Design review of a minibinder against Apoptosis inhibitor 5

The starting design was a helical minibinder of 66 residues that lay against a mostly helical stretch of Apoptosis inhibitor 5. All structures and binding outcomes here were computed, and none was measured in an assay.

Target sequence: MPTVEELYRNYGILADATEQVGQHKDAYQVILDGVKGGTKEKKLAAQFIQKFFKHFPELADSAINAQLDLCEDEDVSIRWQAIKELVPNRKRSMSRLYIVTLLI

Starting design: SPKEELVSLMERVSDETADKLLVLIVDFGEDGEVDEEELRRIAAEKGFTEEEVELFREAMEIIRSR

Here is the predicted structure of the unmutated complex.
């Protein structure tokens, strides 16, 4: 289970990769595993998953499921973070009215 | 309940208005605080009507008072 430090380290690997982001699938997988962490890890994962999503089509289903799990987290603050990252670029994975019920 | 109030608000507007409201709601955040200068800037930029702005204020009040 990745720590905050491990999430930032793997984020850094992806951020520094420039045109070779897709070669670092292991780093992205560490970020996805962050959704199973504590509150701080989940909030970072919610942000980092969306940042590099387009570079990993082979992990797209896993990334979508991970983000949707965060949208339904028991902690309302985690739900807000995950939904905030999802709404601007969402692919209609979740209905608008359902999203609204998750924000309270 | 706050949940029922927010769902009702979203149901009584057009799909277009509801999408605009949702984007703005998540942008302003969980505490329901509304920065008036920021709201006016975004409303002008995104073409929100005065009615839509008032609906947004209603939504944020529901969130703030929950």
């Amino acid at each position: 289970m990745p720590t905050v430090e491990e999430l930032y380290r793997n984020y850094g690997i992806l951020a520094d990769a420039t045109e070779q982001v897709g070669q670092h699938k292991d780093a992205y997988q560490v970020i996805l595993d962050g959704v199973k962490g504590g509150t701080k890890e989940k909030k970072l994962a919610a942000q980092f998953i969306q940042k590099f999503f387009k570079h990993f089509p082979e992990l797209a289903d896993s990334a979508i499921n991970a983000q949707l799990d965060l949208c339904e987290d028991e902690d309302v603050s985690i739900r807000w973070q995950a939904i905030k990252e999802l709404v601007p670029n969402r692919k209609r994975s979740m209905s608008r009215l359902y999203i609204v019920t998750l924000l309270i | 309940s706050p949940k029922e109030e927010l769902v009702s608000l979203m149901e009584r507007v057009s799909d277009e208005t509801a999408d605009k409201l949702l984007v703005l709601i998540v942008d302003f955040g969980e505490d329901g605080e509304v920065d008036e200068e920021e709201l006016r800037r975004i409303a002008a930029e995104k073409g929100f009507t005065e009615e839509e702005v008032e609906l947004f204020r209603e939504a944020m009040e529901i969130i703030r008072s929950r």

The binder's first helix set L6 and M10 against target V100. Its second helix made salt bridges from D15 and D19 to target arginines, while L22, I25 and V26 covered a patch including target W80, V87 and I99. Below, residues numbered 76 and above are the target's, and the rest are the binder's. Each mutant was made from the template, the best design up to that point, and compared with it.

G29M added a side chain to a loop glycine that only grazed target W80. Taken on its own, it appeared to disfavor binding in the prediction. The mutant could not be placed reliably, so the cause remained unclear.

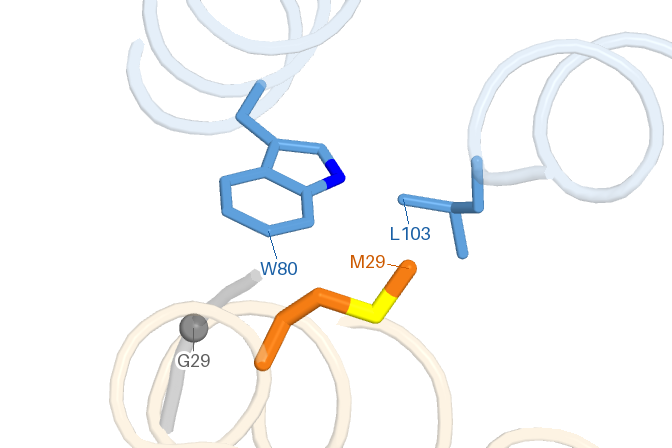
G29M near target W80 and L103, with the old side chain gray, the new one orange and target residues blue. In every panel, a dashed line is a polar contact in that particular model; a bond that most other predictions lack is treated as absent in the text.

A18D put an acid in the second helix, where alanine rested against target R96. The predicted interaction lost strength, and no dependable pose emerged. Although aspartate can pair with arginine, this close contact may have suited a small, uncharged group.

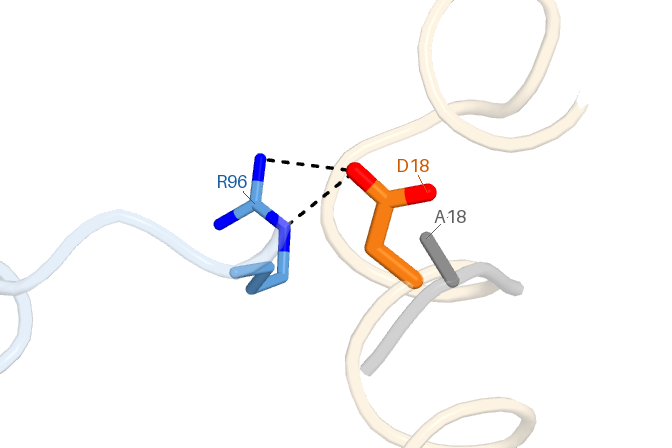
A18D beside target R96.

I63Y replaced a fourth-helix isoleucine that touched target W80. Modelled engagement intensified, and the mutant became the template. The pose shifted, bringing Y63 and L6 against target L103 and M10 against I99, with a backbone hydrogen bond from M10 to R96. Contacts with T101 and L97 went, as did the salt bridge from D19 to R96. The benefit probably came from reseating the binder on the nonpolar patch.

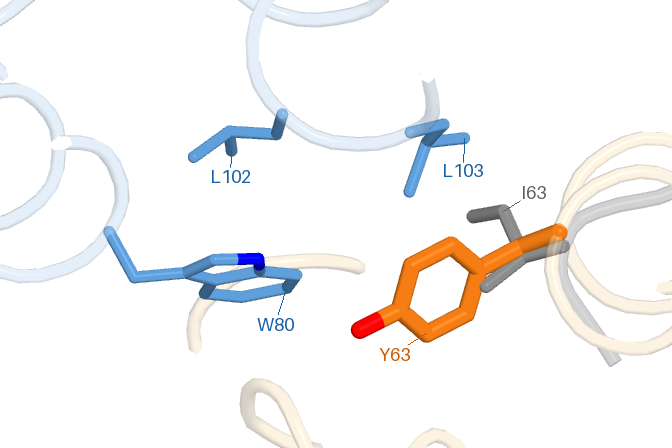
I63Y with target W80, L102 and L103, the old binder laid onto the new pose.

V23Y enlarged a second-helix valine that lightly brushed target V87 and R90. Predicted affinity worsened sharply, and the binder had no reliable placement. A large ring may not have fitted at this edge.

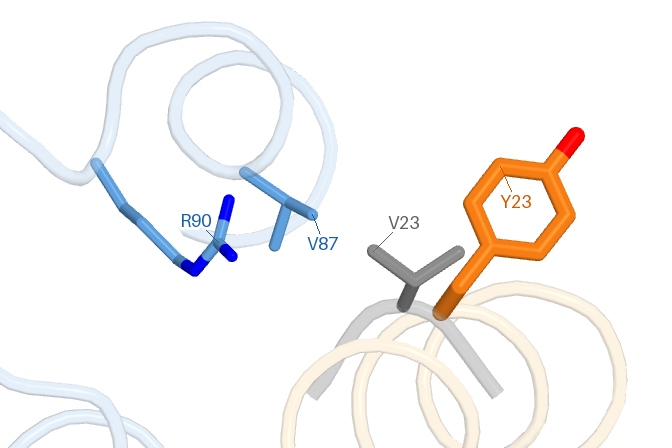
V23Y near target V87 and R90.

L22W changed the second-helix leucine nestled among target V87, S95, Y98 and I99. It appeared to disfavor modelled binding strongly. No trustworthy pose was found, possibly because this enclosed site could not take an indole.

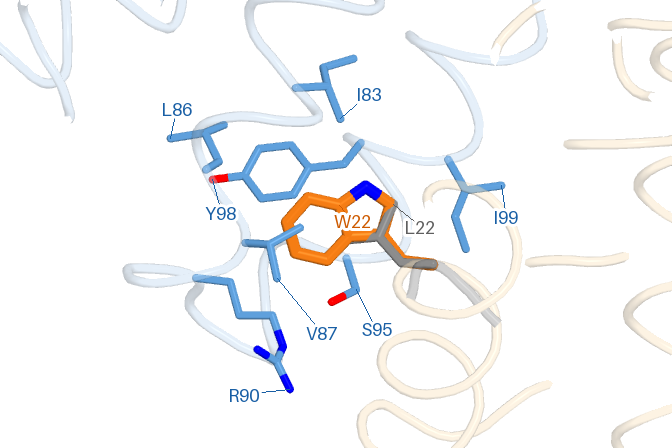
L22W among target V87, S95, Y98, I99 and their neighbors.

M10L altered the first-helix methionine that lay against target R96 and I99 and hydrogen-bonded to R96 through its backbone. The computed interaction lost much of its strength, and the pose became uncertain. Leucine is also nonpolar, but its branched shape may have fitted less well than a slender, flexible chain.

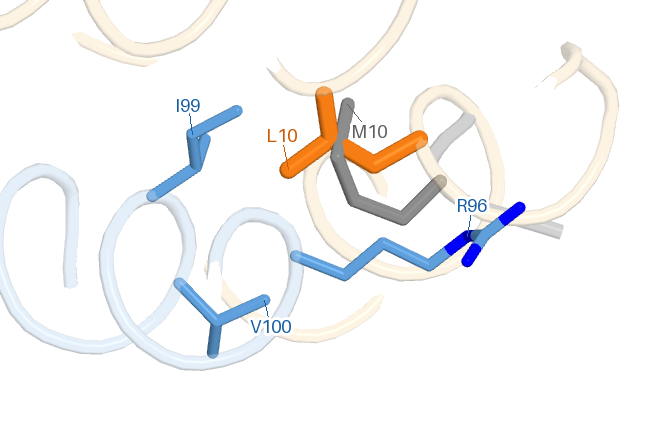
M10L with target R96, I99 and V100, the mutant laid onto the earlier pose.

M10Y put a ring at that same contact with target R96 and I99. Predicted engagement waned. Tyrosine met L97 and V100 instead, without the backbone hydrogen bond, again suggesting that the site favored methionine's shape.

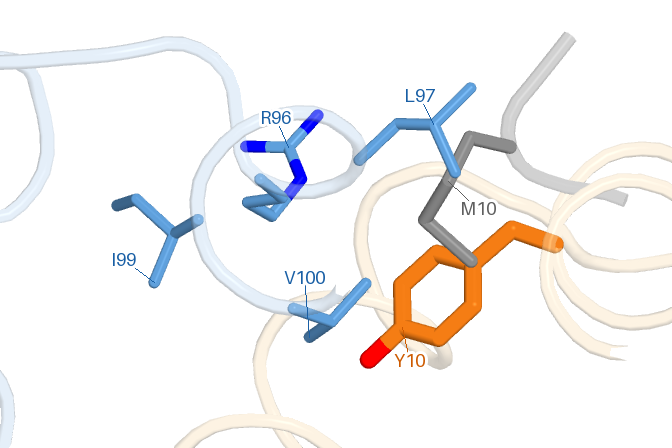
M10Y with target R96, L97, I99 and V100.

V26M lengthened a second-helix valine that now only skimmed target W80, V87 and L102. Predicted affinity improved, and the mutation joined the template. Methionine settled against W80, K84 and V87, probably filling space that valine could not reach. Nearby, D19 gained contact with S95, while some contact with R90 and R92 was lost.

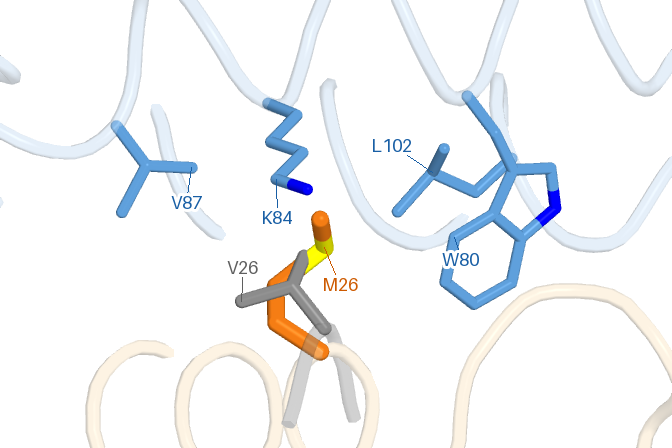
V26M with target W80, K84, V87 and L102.

D19N removed the charge from a second-helix aspartate that formed a salt bridge with target R90, touched R92 and hydrogen-bonded to S95. By itself, it appeared to disfavor computed binding. Asparagine hydrogen-bonded to R90 and S95, but the salt bridge was gone, along with the contacts of M10 with V100 and A18 with R96. The charge likely mattered between these arginines.

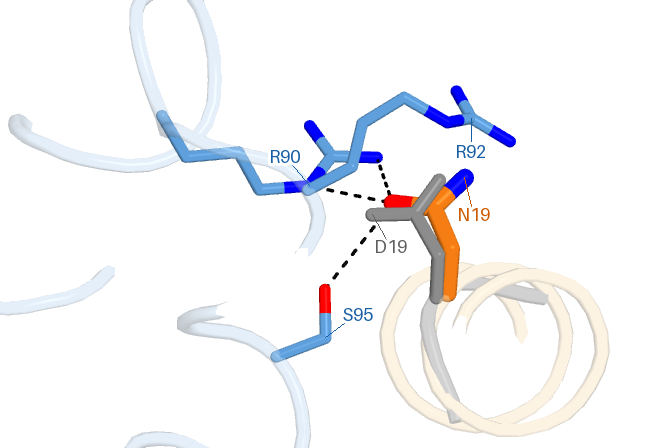
D19N with target R90, R92 and S95.

A18V enlarged the alanine lying against target S95 and R96. The modelled interaction weakened. Valine kept both contacts and L6 gained I99, but M10 lost V100 and D19 lost some contact with S95. As with aspartate, extra bulk may have disturbed a close fit.

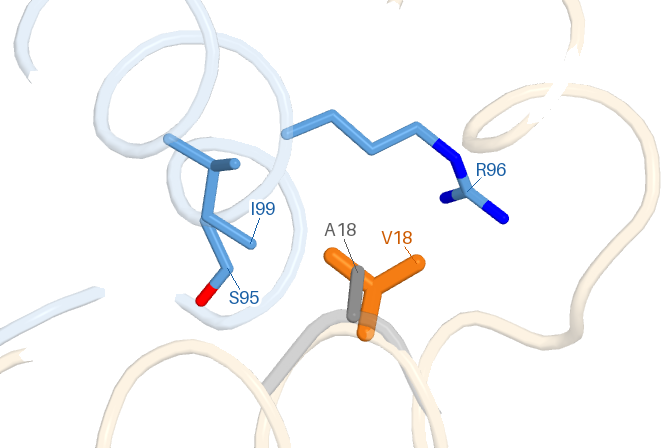
A18V with target S95, R96 and I99.

R66Y replaced the binder's terminal arginine, which sat near the like-charged target R79, touched I104 and hydrogen-bonded to the backbone of L103 and I104. Predicted engagement declined. Tyrosine kept only the I104 contact, so the lost hydrogen bonds probably outweighed any relief from repulsion.

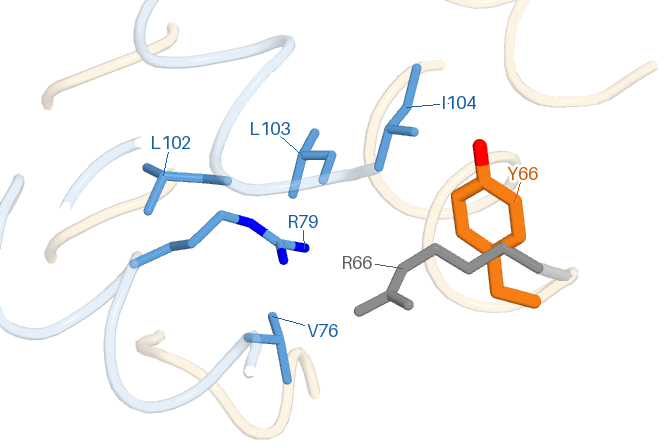
R66Y with target R79, L103, I104 and their neighbors.

G29M was tried on the template carrying I63Y and V26M, where the glycine still just brushed target W80. Predicted affinity improved, and the mutation was kept. Methionine lay against W80 and L102. M26 gained I83, V7 gained V100 and D15 gained R92, although M10, A18 and D19 each gave up a contact. The earlier mutations had presumably positioned the loop so that methionine could be useful, though their separate roles were not tested.

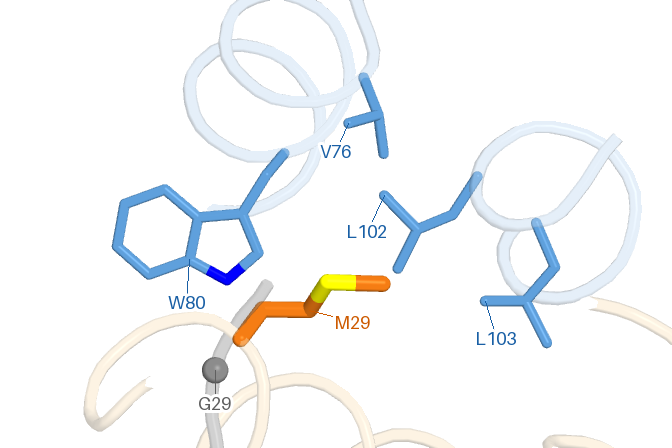
G29M with target V76, W80, L102 and L103.

L22Y substituted the leucine then in contact with target R90, S95, Y98 and I99. Taken alone, it appeared to disfavor modelled binding. Tyrosine exchanged S95 for I83. Elsewhere, V7 lost V100, while new contacts formed with R96 and V76. The contacts did not clearly explain the decline, but together with L22W it suggested a site poorly suited to rings.

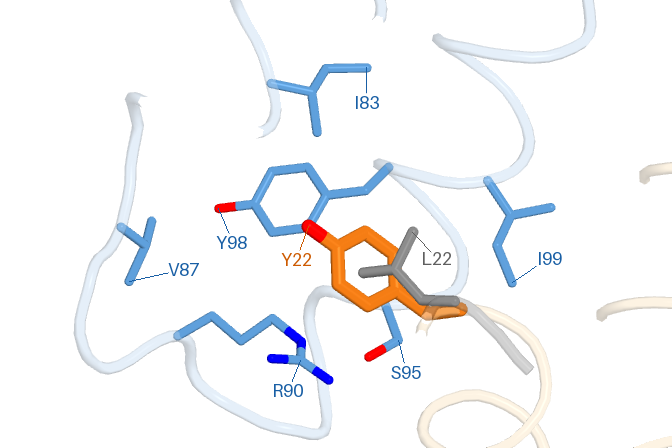
L22Y among target I83, R90, S95, Y98, I99 and V87.

L6V shortened the first-helix leucine that touched target I99, V100, L103 and I104. The predicted interaction became far weaker, with no credible pose. Valine was probably too short to span this nonpolar cluster.

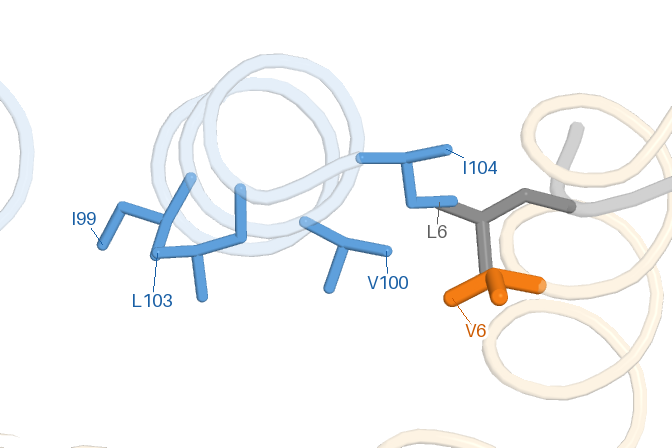
L6V with target I99, V100, L103 and I104.

E30V put a branched, nonpolar residue in place of the loop glutamate resting on target W80. Computed engagement fell steeply, and the binder could not be positioned with certainty. Nonpolar character alone did not seem sufficient here.

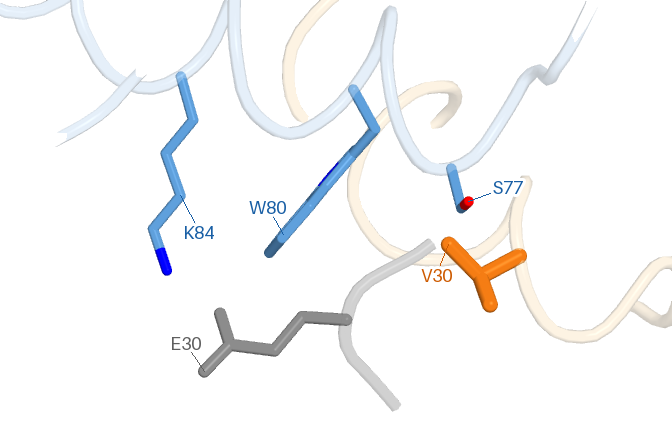
E30V with target S77, W80 and K84, the mutant laid onto the earlier pose.

E30S placed a small polar residue at that W80 contact. Predicted affinity worsened greatly, again without a reliable pose. Serine may have offered too little surface to the target's ring.

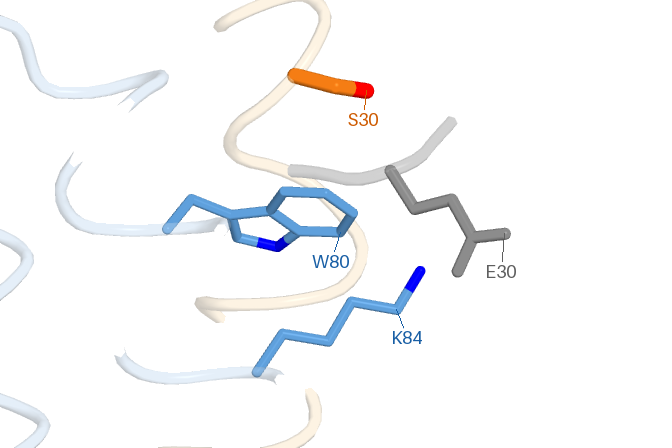
E30S with target W80 and K84, the mutant laid onto the earlier pose.

E30D kept the charge but shortened the side chain that reached target W80. It appeared to disfavor modelled binding severely. Aspartate left W80 and only grazed K84, and M29 lost L102. Holding the contact with W80 therefore seemed to matter more than charge.

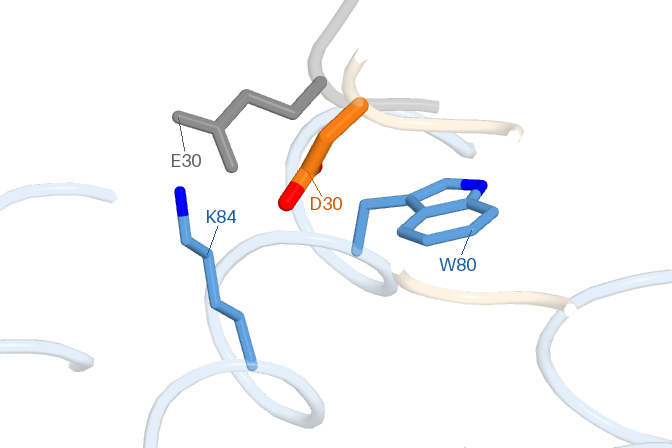
E30D with target W80 and K84.

E30P exchanged the same glutamate on target W80 for proline. The predicted interaction gained strength, and the mutant became the template. Proline touched both S77 and W80. Its ring may have fixed the loop in a shape that met the tryptophan, which valine, serine and aspartate apparently could not do.

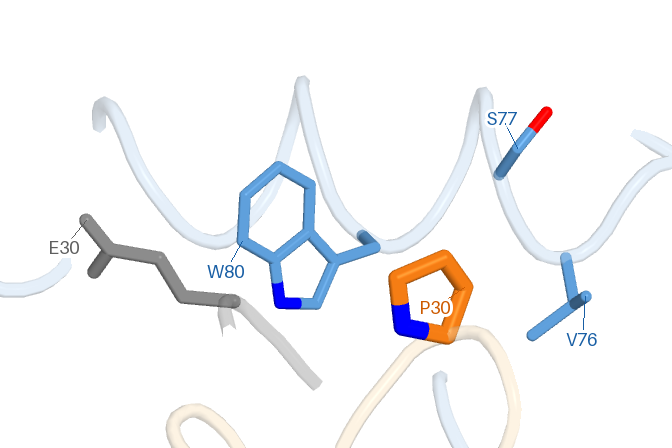
E30P with target V76, S77 and W80, the old binder laid onto the new pose.

The best design overall carried I63Y, V26M, G29M and E30P. It was predicted to bind far better than the starting design, and its interface was modelled with confidence.

Final design: SPKEELVSLMERVSDETADKLLVLIMDFMPDGEVDEEELRRIAAEKGFTEEEVELFREAMEIYRSR

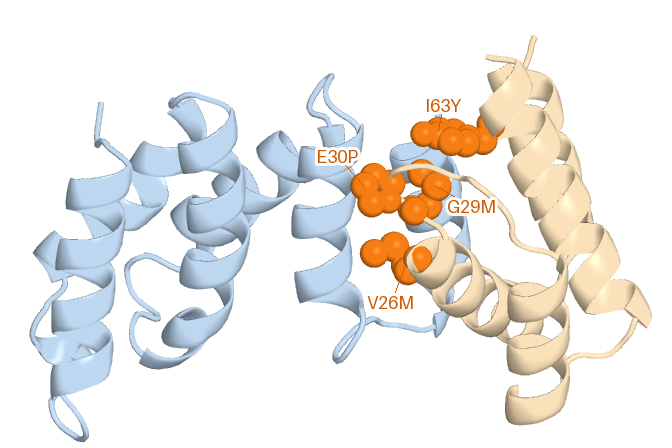
The final complex, with the target pale blue, the binder pale orange and the mutated side chains as orange spheres.

The predictions favored nonpolar coverage of two neighboring areas of the target. Around W80, they preferred methionine at binder position 26 and proline at 30, with methionine at 29 helping only once I63Y and V26M were present. Along target I99, V100 and L103, they favored leucine at 6 and 22, methionine at 10 and tyrosine at 63. Beside the target's R90, R92, S95 and R96, they preferred a charged aspartate at 19 and a small alanine at 18. Arginine at 66 did better than tyrosine despite the nearby target R79.

The predictions argued against rings at 10, 22 and 23, leucine at 10, added bulk at 18, a shorter chain at 6, a neutral amide at 19, and valine, serine or aspartate at 30. They also suggested that a rejected mutation can deserve another test after the pose or its neighbors have changed.